Client: The target is prophage ps3 protein 01 from Bacillota.

Target sequence: MSCMNYEDLSNYIIAYCNSHNLEISNKKLQKLMYYCQAWSLALNDEKLISNGFEAWRHGAVLRPLYFKYSKCGYNNIHMDANLVNNILESAMSNISDYKLNIINKVLETYSSYTANELEAMNHQEIPWIEARGDLNDSEICDEVIDTDLMKRYYKSKALERGMKEVKNNIFKFSPARLKKAQDNLRKKEVFKVNEDNYVEYEKFILNSYEATLDTTERAEYGRTI

Starting minibinder: MTKIEQFKQNAREIGLTPVEIVQILSVFRDDDPEELIDLVQEIKDQAEKNGVSASEALARLLQ

Predicted structure:
Amino acid sequence: MSCMNYEDLSNYIIAYCNSHNLEISNKKLQKLMYYCQAWSLALNDEKLISNGFEAWRHGAVLRPLYFKYSKCGYNNIHMDANLVNNILESAMSNISDYKLNIINKVLETYSSYTANELEAMNHQEIPWIEARGDLNDSEICDEVIDTDLMKRYYKSKALERGMKEVKNNIFKFSPARLKKAQDNLRKKEVFKVNEDNYVEYEKFILNSYEATLDTTERAEYGRTI
Amino acid sequence: MTKIEQFKQNAREIGLTPVEIVQILSVFRDDDPEELIDLVQEIKDQAEKNGVSASEALARLLQ
């Protein structure tokens, strides 16, 4: 199975948004391109486009596509109505059904979000965070986001809840905090805590903090459950 | 009041359950208590900003 040309994918995305009266800026285009690749990796086990995405300050970017539309600034990318219709009609014969199915699912899920909302989603997702490493949000970075990590992350997300996002629930935990949580959970170095064991496990953890609790508090925790 | 006691009190005040408090201790066991206090504040802030419970905000952190 061969990859799509990234310009063909970008043209389809722009035509889709124009035909649905949805905003589509350079920044939003980059994020929609990224999610098409991410979900193709997760659900079809293959890249949709051959290109990599860089972990820029404002989220994932396909570098050559960014510069193609850089003169638009923050403005919406407009297509003539005849061109929109031609692109959408030709996609049904030019893009394989299974690829078009993924592309349309991604656009149905993500295209109503603003560019800033999509950026916030990217900032909370491990593939972008890992590529940034120790850099803070304001530092320049052009590291390529790891494709195998994208596949694992979005496949795990698909198994948990599918492709859906809740539009009004965009969390902005610090990237360092998210990385630490995911690393510790992935390495299974944490005890699985539940209603049956939490009292006993708390005693174990707090003993390792060495005198951060007085003896009365430790005895109380042991007795109340 | 020790820093661990302050962490647990702050977590209870924002509505985290005893199980959830111990989940934080498990996942972030190498953090010093002051880092745990900062984490509880971050959970509170995200819950308030998004109009959801502290438990939901924590679940998103740990996903």

Consultant: All structures and binding outcomes here are computed predictions, not assay results.

Client: Is the P18A+V19A+D38W+I43V mutant worse at binding than the starting design?

Consultant: Yes, it is predicted to be worse, so the start remains the working design. Binder Pro18 and Val19, in helix 2, rest against target Tyr198, and Val19 also covers target Val193, Asn194 and Glu195. Alanines probably leave that patch underfilled, but the mutant has no reliable placement, and no swap can be singled out.

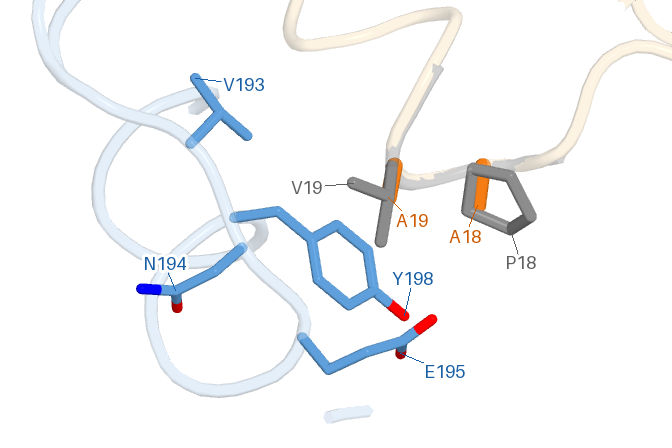
V19A and P18A overlaid on the earlier pose near target Val193 and Tyr198, with old side chains gray, new ones orange and target residues blue. The close-ups each come from a single predicted structure, whose polar contacts are dashed; a bond that most other predictions lack is treated as absent in the text.

Client: Compared with the working design, does V22F+L36I+L39I+L62Y improve binding?

Consultant: No, predicted binding declines. Binder Val22 nestles among target Val193, Tyr198 and Glu202, where phenylalanine may be too bulky. Reshaping binder Leu39 could also disturb its contact with target Arg177. Both are inferences, since the new binding geometry is uncertain.

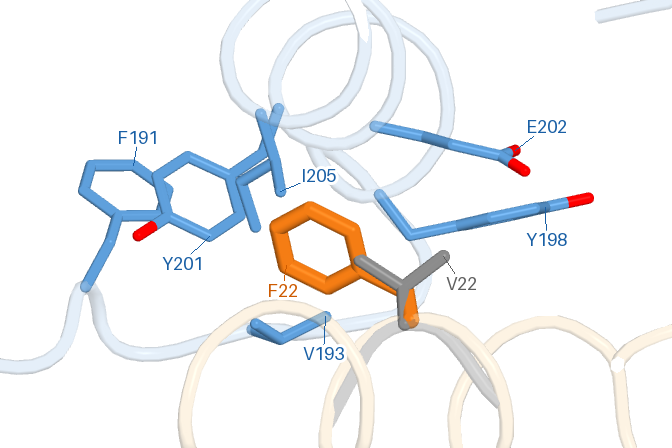
V22F overlaid on the earlier pose near target Val193, Tyr198 and Glu202.

Client: Is the target bound less tightly after L61F?

Consultant: No, far more tightly in the prediction. Binder Leu61, in helix 4, touches target Phe173, Arg177 and Leu178. Phenylalanine keeps those partners and reaches target Ala181 too, so its larger, flat ring seems to fill this mostly nonpolar site better. Elsewhere, binder Leu62 gains a backbone hydrogen bond to target Gln182, while binder Ser26 leaves target Tyr201. This becomes the working design.

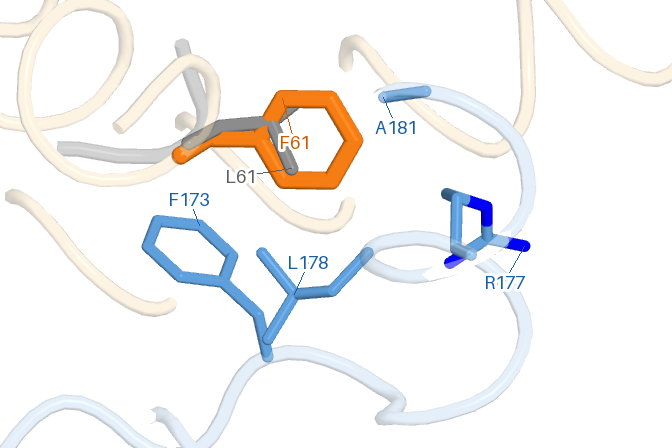
L61F beside target Phe173, Arg177, Leu178 and Ala181.

Client: Does the binder bind better with M1P+P18E+D31A+E42V?

Consultant: No, it is computed to bind far worse. Binder Asp31 and Glu42 form salt bridges with target Lys180 and Arg177, respectively, and Glu42 also hydrogen-bonds to the backbone of target Ser174. Alanine and valine side chains can do none of this. That is a plausible cause, though the mutant's contacts are unresolved.

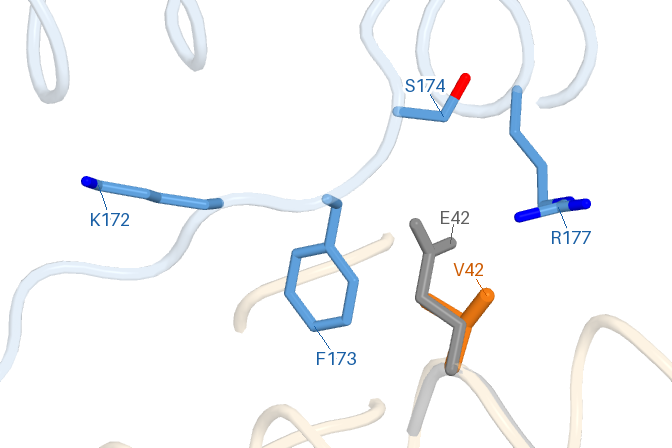
E42V overlaid on the earlier pose near target Phe173, Ser174 and Arg177.

Client: Is A11G+E42D+K49R+F61L worse than the working design?

Consultant: Yes, its predicted binding is much worse, with no dependable bound structure. Binder Ala11 and Lys49 have no lasting target contact, though glycine may loosen helix 1. Leucine removes the binder's Phe61 ring, and the shorter Asp42 may struggle to reach target Ser174 and Arg177.

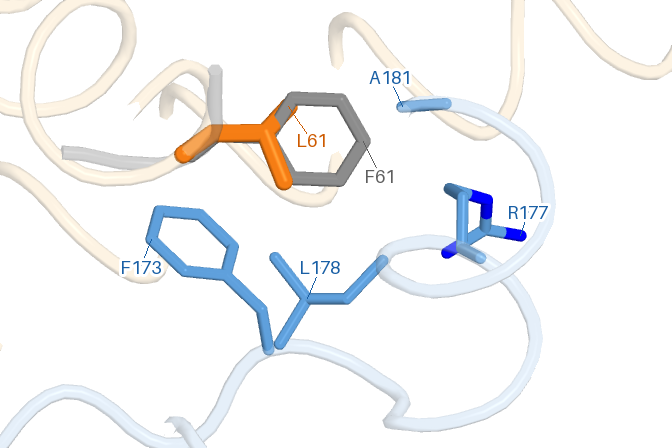
F61L overlaid on the earlier pose near target Phe173, Leu178 and Ala181.

Client: Does S26G improve on the working design?

Consultant: No, predicted binding is on a par, and the swap is not kept. Binder Ser26, in helix 2, hydrogen-bonds to the backbone of target Phe191. Glycine lacks the hydroxyl, but its own backbone bonds to target Lys188, which may compensate.

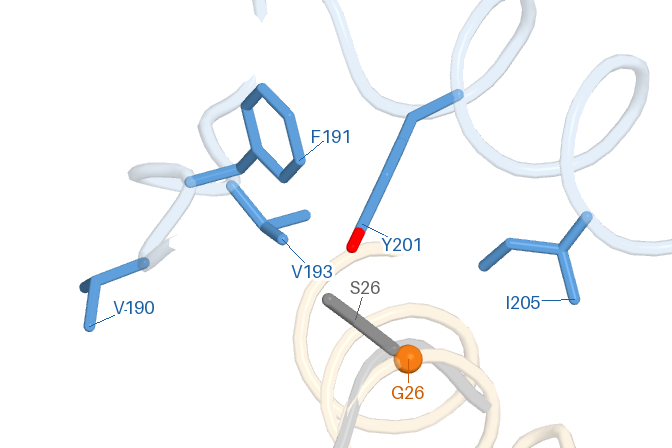
S26G beside target Val190, Phe191 and Val193.

Client: Is the target held less tightly after F28L?

Consultant: Yes, less tightly, as modelled. Binder Phe28, at the end of helix 2, lies against target Lys180 and Ala181. Leucine keeps Lys180 and the backbone hydrogen bond to target Tyr209, but loses Ala181. Gains elsewhere, including a salt bridge from binder Glu35 to target Arg177, apparently cannot replace the ring's coverage.

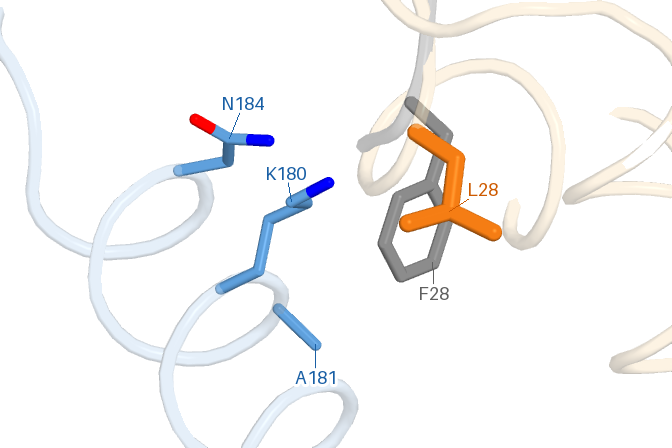
F28L beside target Lys180, Ala181 and Asn184.

Client: Is binding better with K8L+V22M+Q23M+A57Y?

Consultant: No, it is expected to be far worse. Leucine cannot keep binder Lys8's salt bridge with target Glu202. Methionine may overfill binder Val22's site, and tyrosine adds bulk where binder Ala57 just grazes target Phe171 and Phe173. Without a trustworthy pose, these remain possibilities.

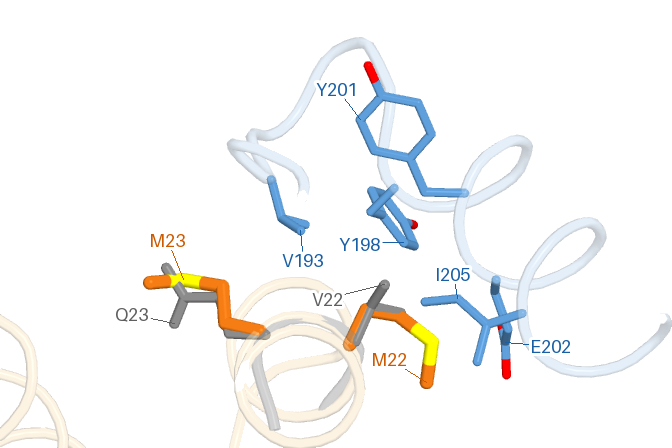
V22M and Q23M overlaid on the earlier pose near target Val193, Tyr198 and Tyr201.

Client: Is the D31E+D38S+K49Q+Q63R mutant worse at binding?

Consultant: No, it is predicted to be better, and becomes the working design. In the binder's loop, the longer Glu31 keeps the salt bridge to target Lys180 and now also lies along it. Binder Ser38 hydrogen-bonds to target Arg177, which gains a salt bridge from binder Glu35. Binder Gln49 has no steady partner. At the binder's tail, Arg63 trades target Glu160 for Arg161, despite their both being arginines and so alike in charge, while binder Arg60 and Leu62 lose contacts. The better engagement of target Arg177 and Lys180 may explain the gain, but no swap is isolated.

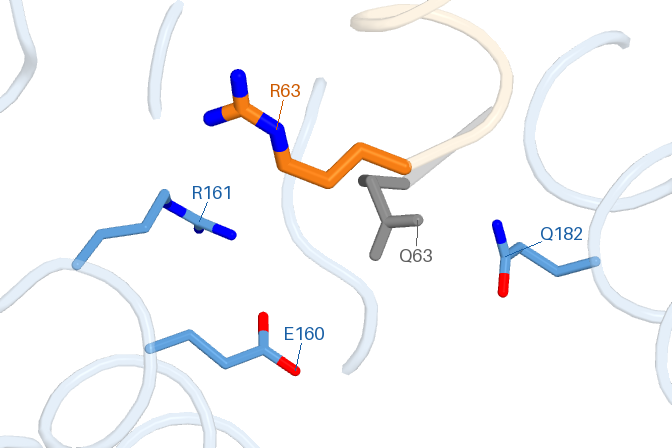
Q63R beside target Glu160, Arg161 and Gln182.

Client: Against that working design, does E31D+D32T+F61L+R63Q improve binding?

Consultant: No, computed binding falls sharply. Binder Leu61 no longer reaches target Ala181. Binder Asp31 pairs with both target Arg177 and Lys180, but binder Glu35 loses its salt bridge, and binder Gln63 turns toward target Gln124 and Tyr153. Given the effect of L61F alone, the missing ring is the likeliest cause.

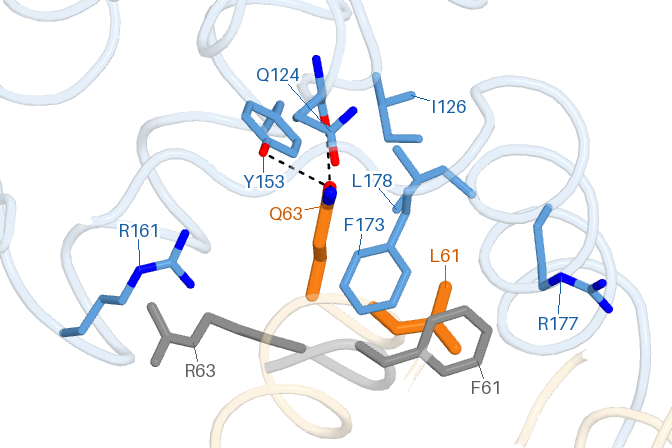
F61L and R63Q with target Gln124, Tyr153, Phe173 and Leu178.

Client: Is the target bound less tightly after K8M+N10D+P18K+S26G?

Consultant: No, more tightly by prediction, and all these swaps carry forward. Binder Met8 gives up the salt bridge to target Glu202, while binder Lys18 takes over proline's contact with target Tyr198. Binder Asp10 stays off the interface, Gly26 only skims it, and Arg29 newly meets target Phe204. The contacts do not clearly explain the gain, but that salt bridge is evidently dispensable here.

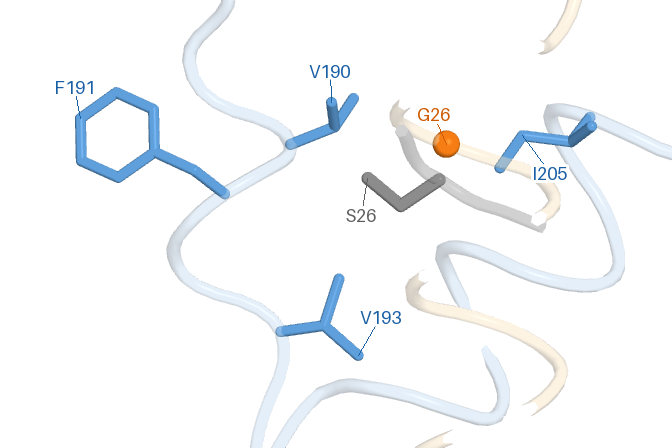
S26G beside target Val190, Phe191, Val193 and Ile205.

Client: Does the binder do better with M8Q+L25D+F28Y+L62R?

Consultant: No, modelled binding is far worse, and its position becomes uncertain. Binder Leu25 sits against target Ile205, where aspartate would press a charge onto a greasy surface. Binder Tyr28 adds a hydroxyl to a packed ring, and Arg62 brings charge near target Ala181 and Leu185. Any of these could contribute.

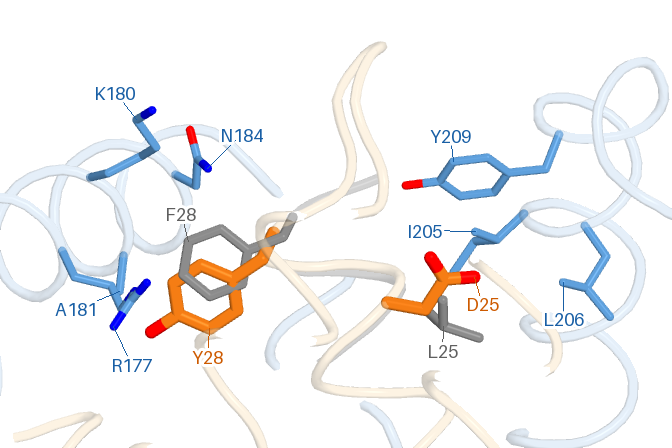
F28Y and L25D overlaid on the earlier pose near target Lys180, Ala181 and Ile205.

Client: Is V27I+E31D+Q46H+F61L worse than the working design?

Consultant: Yes, far worse in predicted binding, with no settled pose. Besides the loss of the binder's Phe61 ring, Gln46 in helix 3 is replaced. It lies along target Phe171, Lys172 and Phe173 and hydrogen-bonds to the Lys172 backbone, a geometry the stiffer histidine may not reproduce.

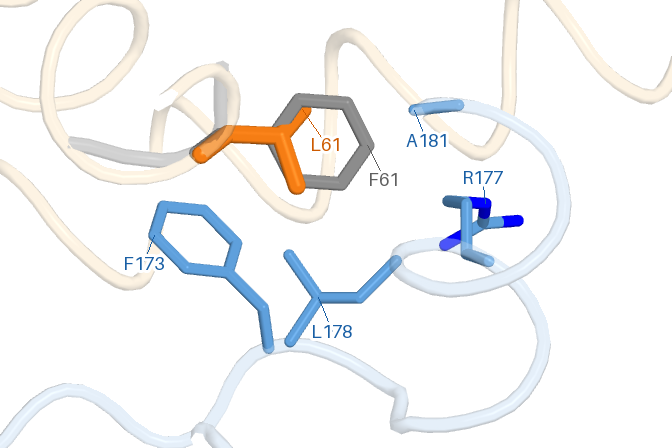
F61L overlaid on the earlier pose near target Phe173, Arg177 and Leu178.

Client: Does F61M alone improve binding?

Consultant: No, expected binding drops steeply. Methionine is hydrophobic, but flexible and without a flat face. Its contacts cannot be assigned reliably, yet together with leucine's result, it suggests that the site between target Phe173 and Ala181 needs a ring's shape and bulk as well as nonpolar character.

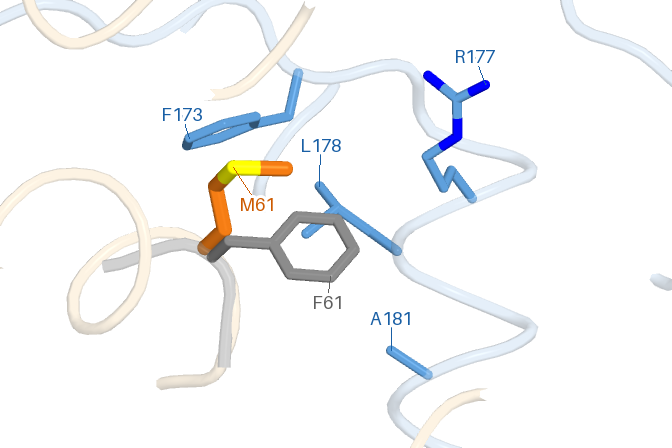
F61M overlaid on the earlier pose near target Phe173, Leu178 and Ala181.

Client: Is the target held less tightly after Q23S+I43A+A57G+R63F?

Consultant: Yes, much less tightly, according to the prediction. Binder Arg63 now has a salt bridge with target Glu165, which phenylalanine cannot make. Binder Gln23, Ile43 and Ala57 only brush the target, so shrinking them may instead weaken the binder's own helices and core. There is no credible pose to distinguish these explanations.

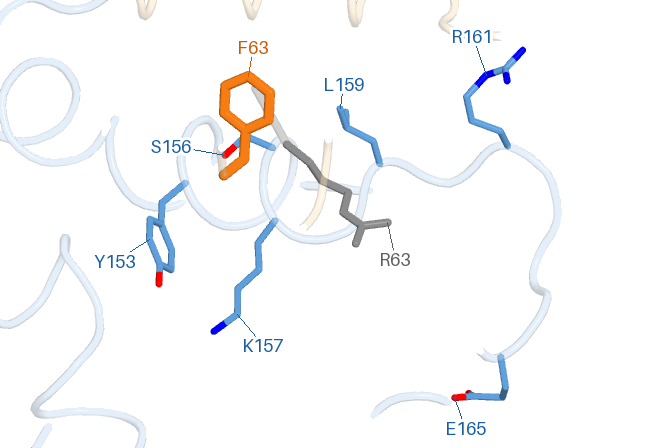
R63F beside target Tyr153, Arg161 and Glu165.

Client: Is binding better with K18L+L25V+V27L+E31V?

Consultant: No, it is computed to be worse. Binder Leu18 and Val25 still meet target Tyr198 and Ile205, respectively. Binder Leu27 shifts from target Ala181 toward Val190, and binder Val31 forfeits both the salt bridge to target Lys180 and the backbone bond to target Tyr209. Those losses may outweigh a new salt bridge between binder Arg29 and target Glu189.

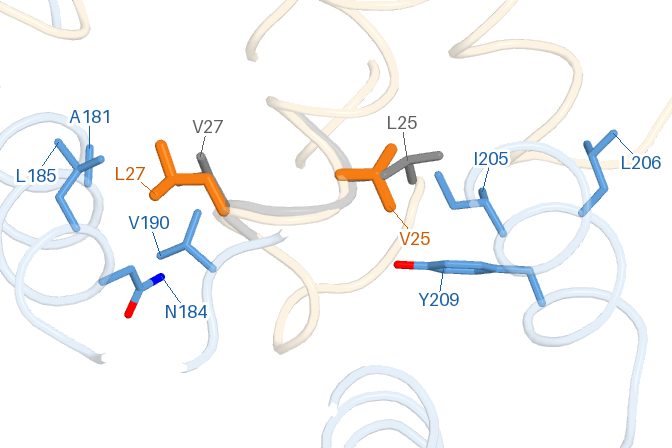
V27L and L25V beside target Ala181, Leu185, Val190 and Ile205.

Client: Is the F28E mutant worse at binding?

Consultant: Yes, it is predicted to be worse. Binder Glu28 hardly reaches target Lys180 and Ala181, and the backbone bond to target Tyr209 disappears. No salt bridge forms despite the nearby lysine. As with leucine, the ring's broad contact seems to be what is missed.

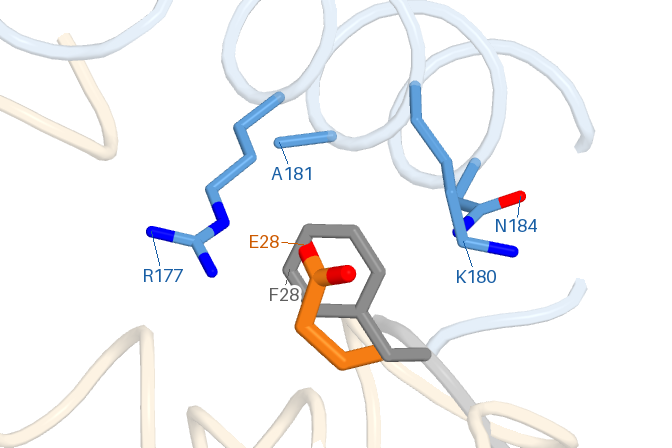
F28E beside target Lys180, Ala181 and Asn184.

Client: Compared with the working design, does Q23Y improve binding?

Consultant: No, modelled binding declines. Binder Gln23 only grazes target Val193, whereas tyrosine settles against both Val190 and Val193. However, binder Arg29 moves from target Phe204 to Lys188, and binder Pro33 leaves target Tyr209. The local gain may come at the expense of the neighbouring fit.

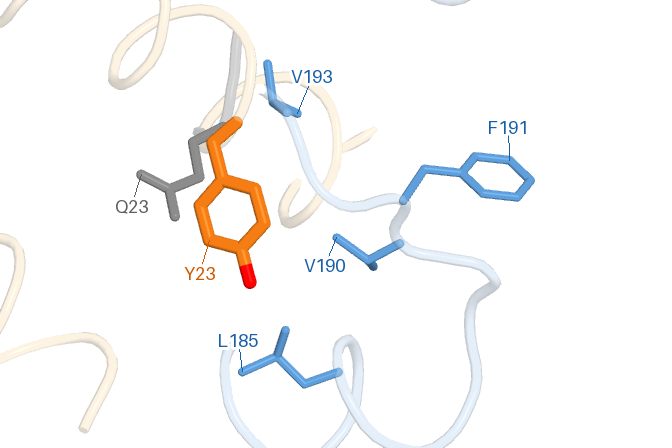
Q23Y beside target Val190, Phe191 and Val193.

Client: Which design is best overall?

Consultant: The one carrying K8M+N10D+P18K+S26G+D31E+D38S+K49Q+L61F+Q63R. It is predicted to bind far better than the start, with a confidently modelled interface.

Final sequence: MTKIEQFMQDAREIGLTKVEIVQILGVFRDEDPEELISLVQEIKDQAEQNGVSASEALARFLR

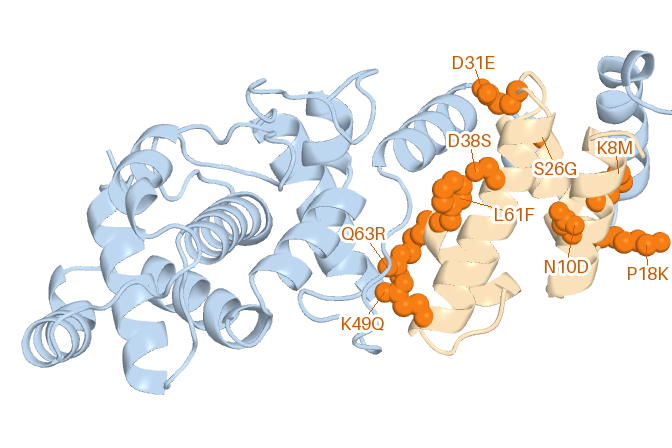
The final complex, with the target pale blue, the binder pale orange and side chains that differ from the start as orange spheres.

Client: What does this target want from a binder?

Consultant: The predictions most clearly favor phenylalanine at binder position 61, against target Phe173, Arg177, Leu178 and Ala181, and at position 28, against target Lys180 and Ala181. Single swaps support both.

The other preferences rest on contacts and combined swaps. Helix 2 appears to suit aliphatic side chains: binder Val19 and Val22 by target Val193 and Tyr198, Leu25 by target Ile205, and Val27 by target Ala181 and Leu185. Target Arg177 and Lys180 favor acidic or hydrogen-bonding partners, supplied by binder Glu31, Glu35, Ser38 and Glu42. The amides of binder Gln46 and Asn50 bond to the target backbone at Lys172 and Ile170.

The predictions argue against giving up either ring or placing tyrosine at binder position 23. More tentatively, they disfavor enlarging binder Val22, putting a charge at position 25, or making positions 31 and 42 nonpolar.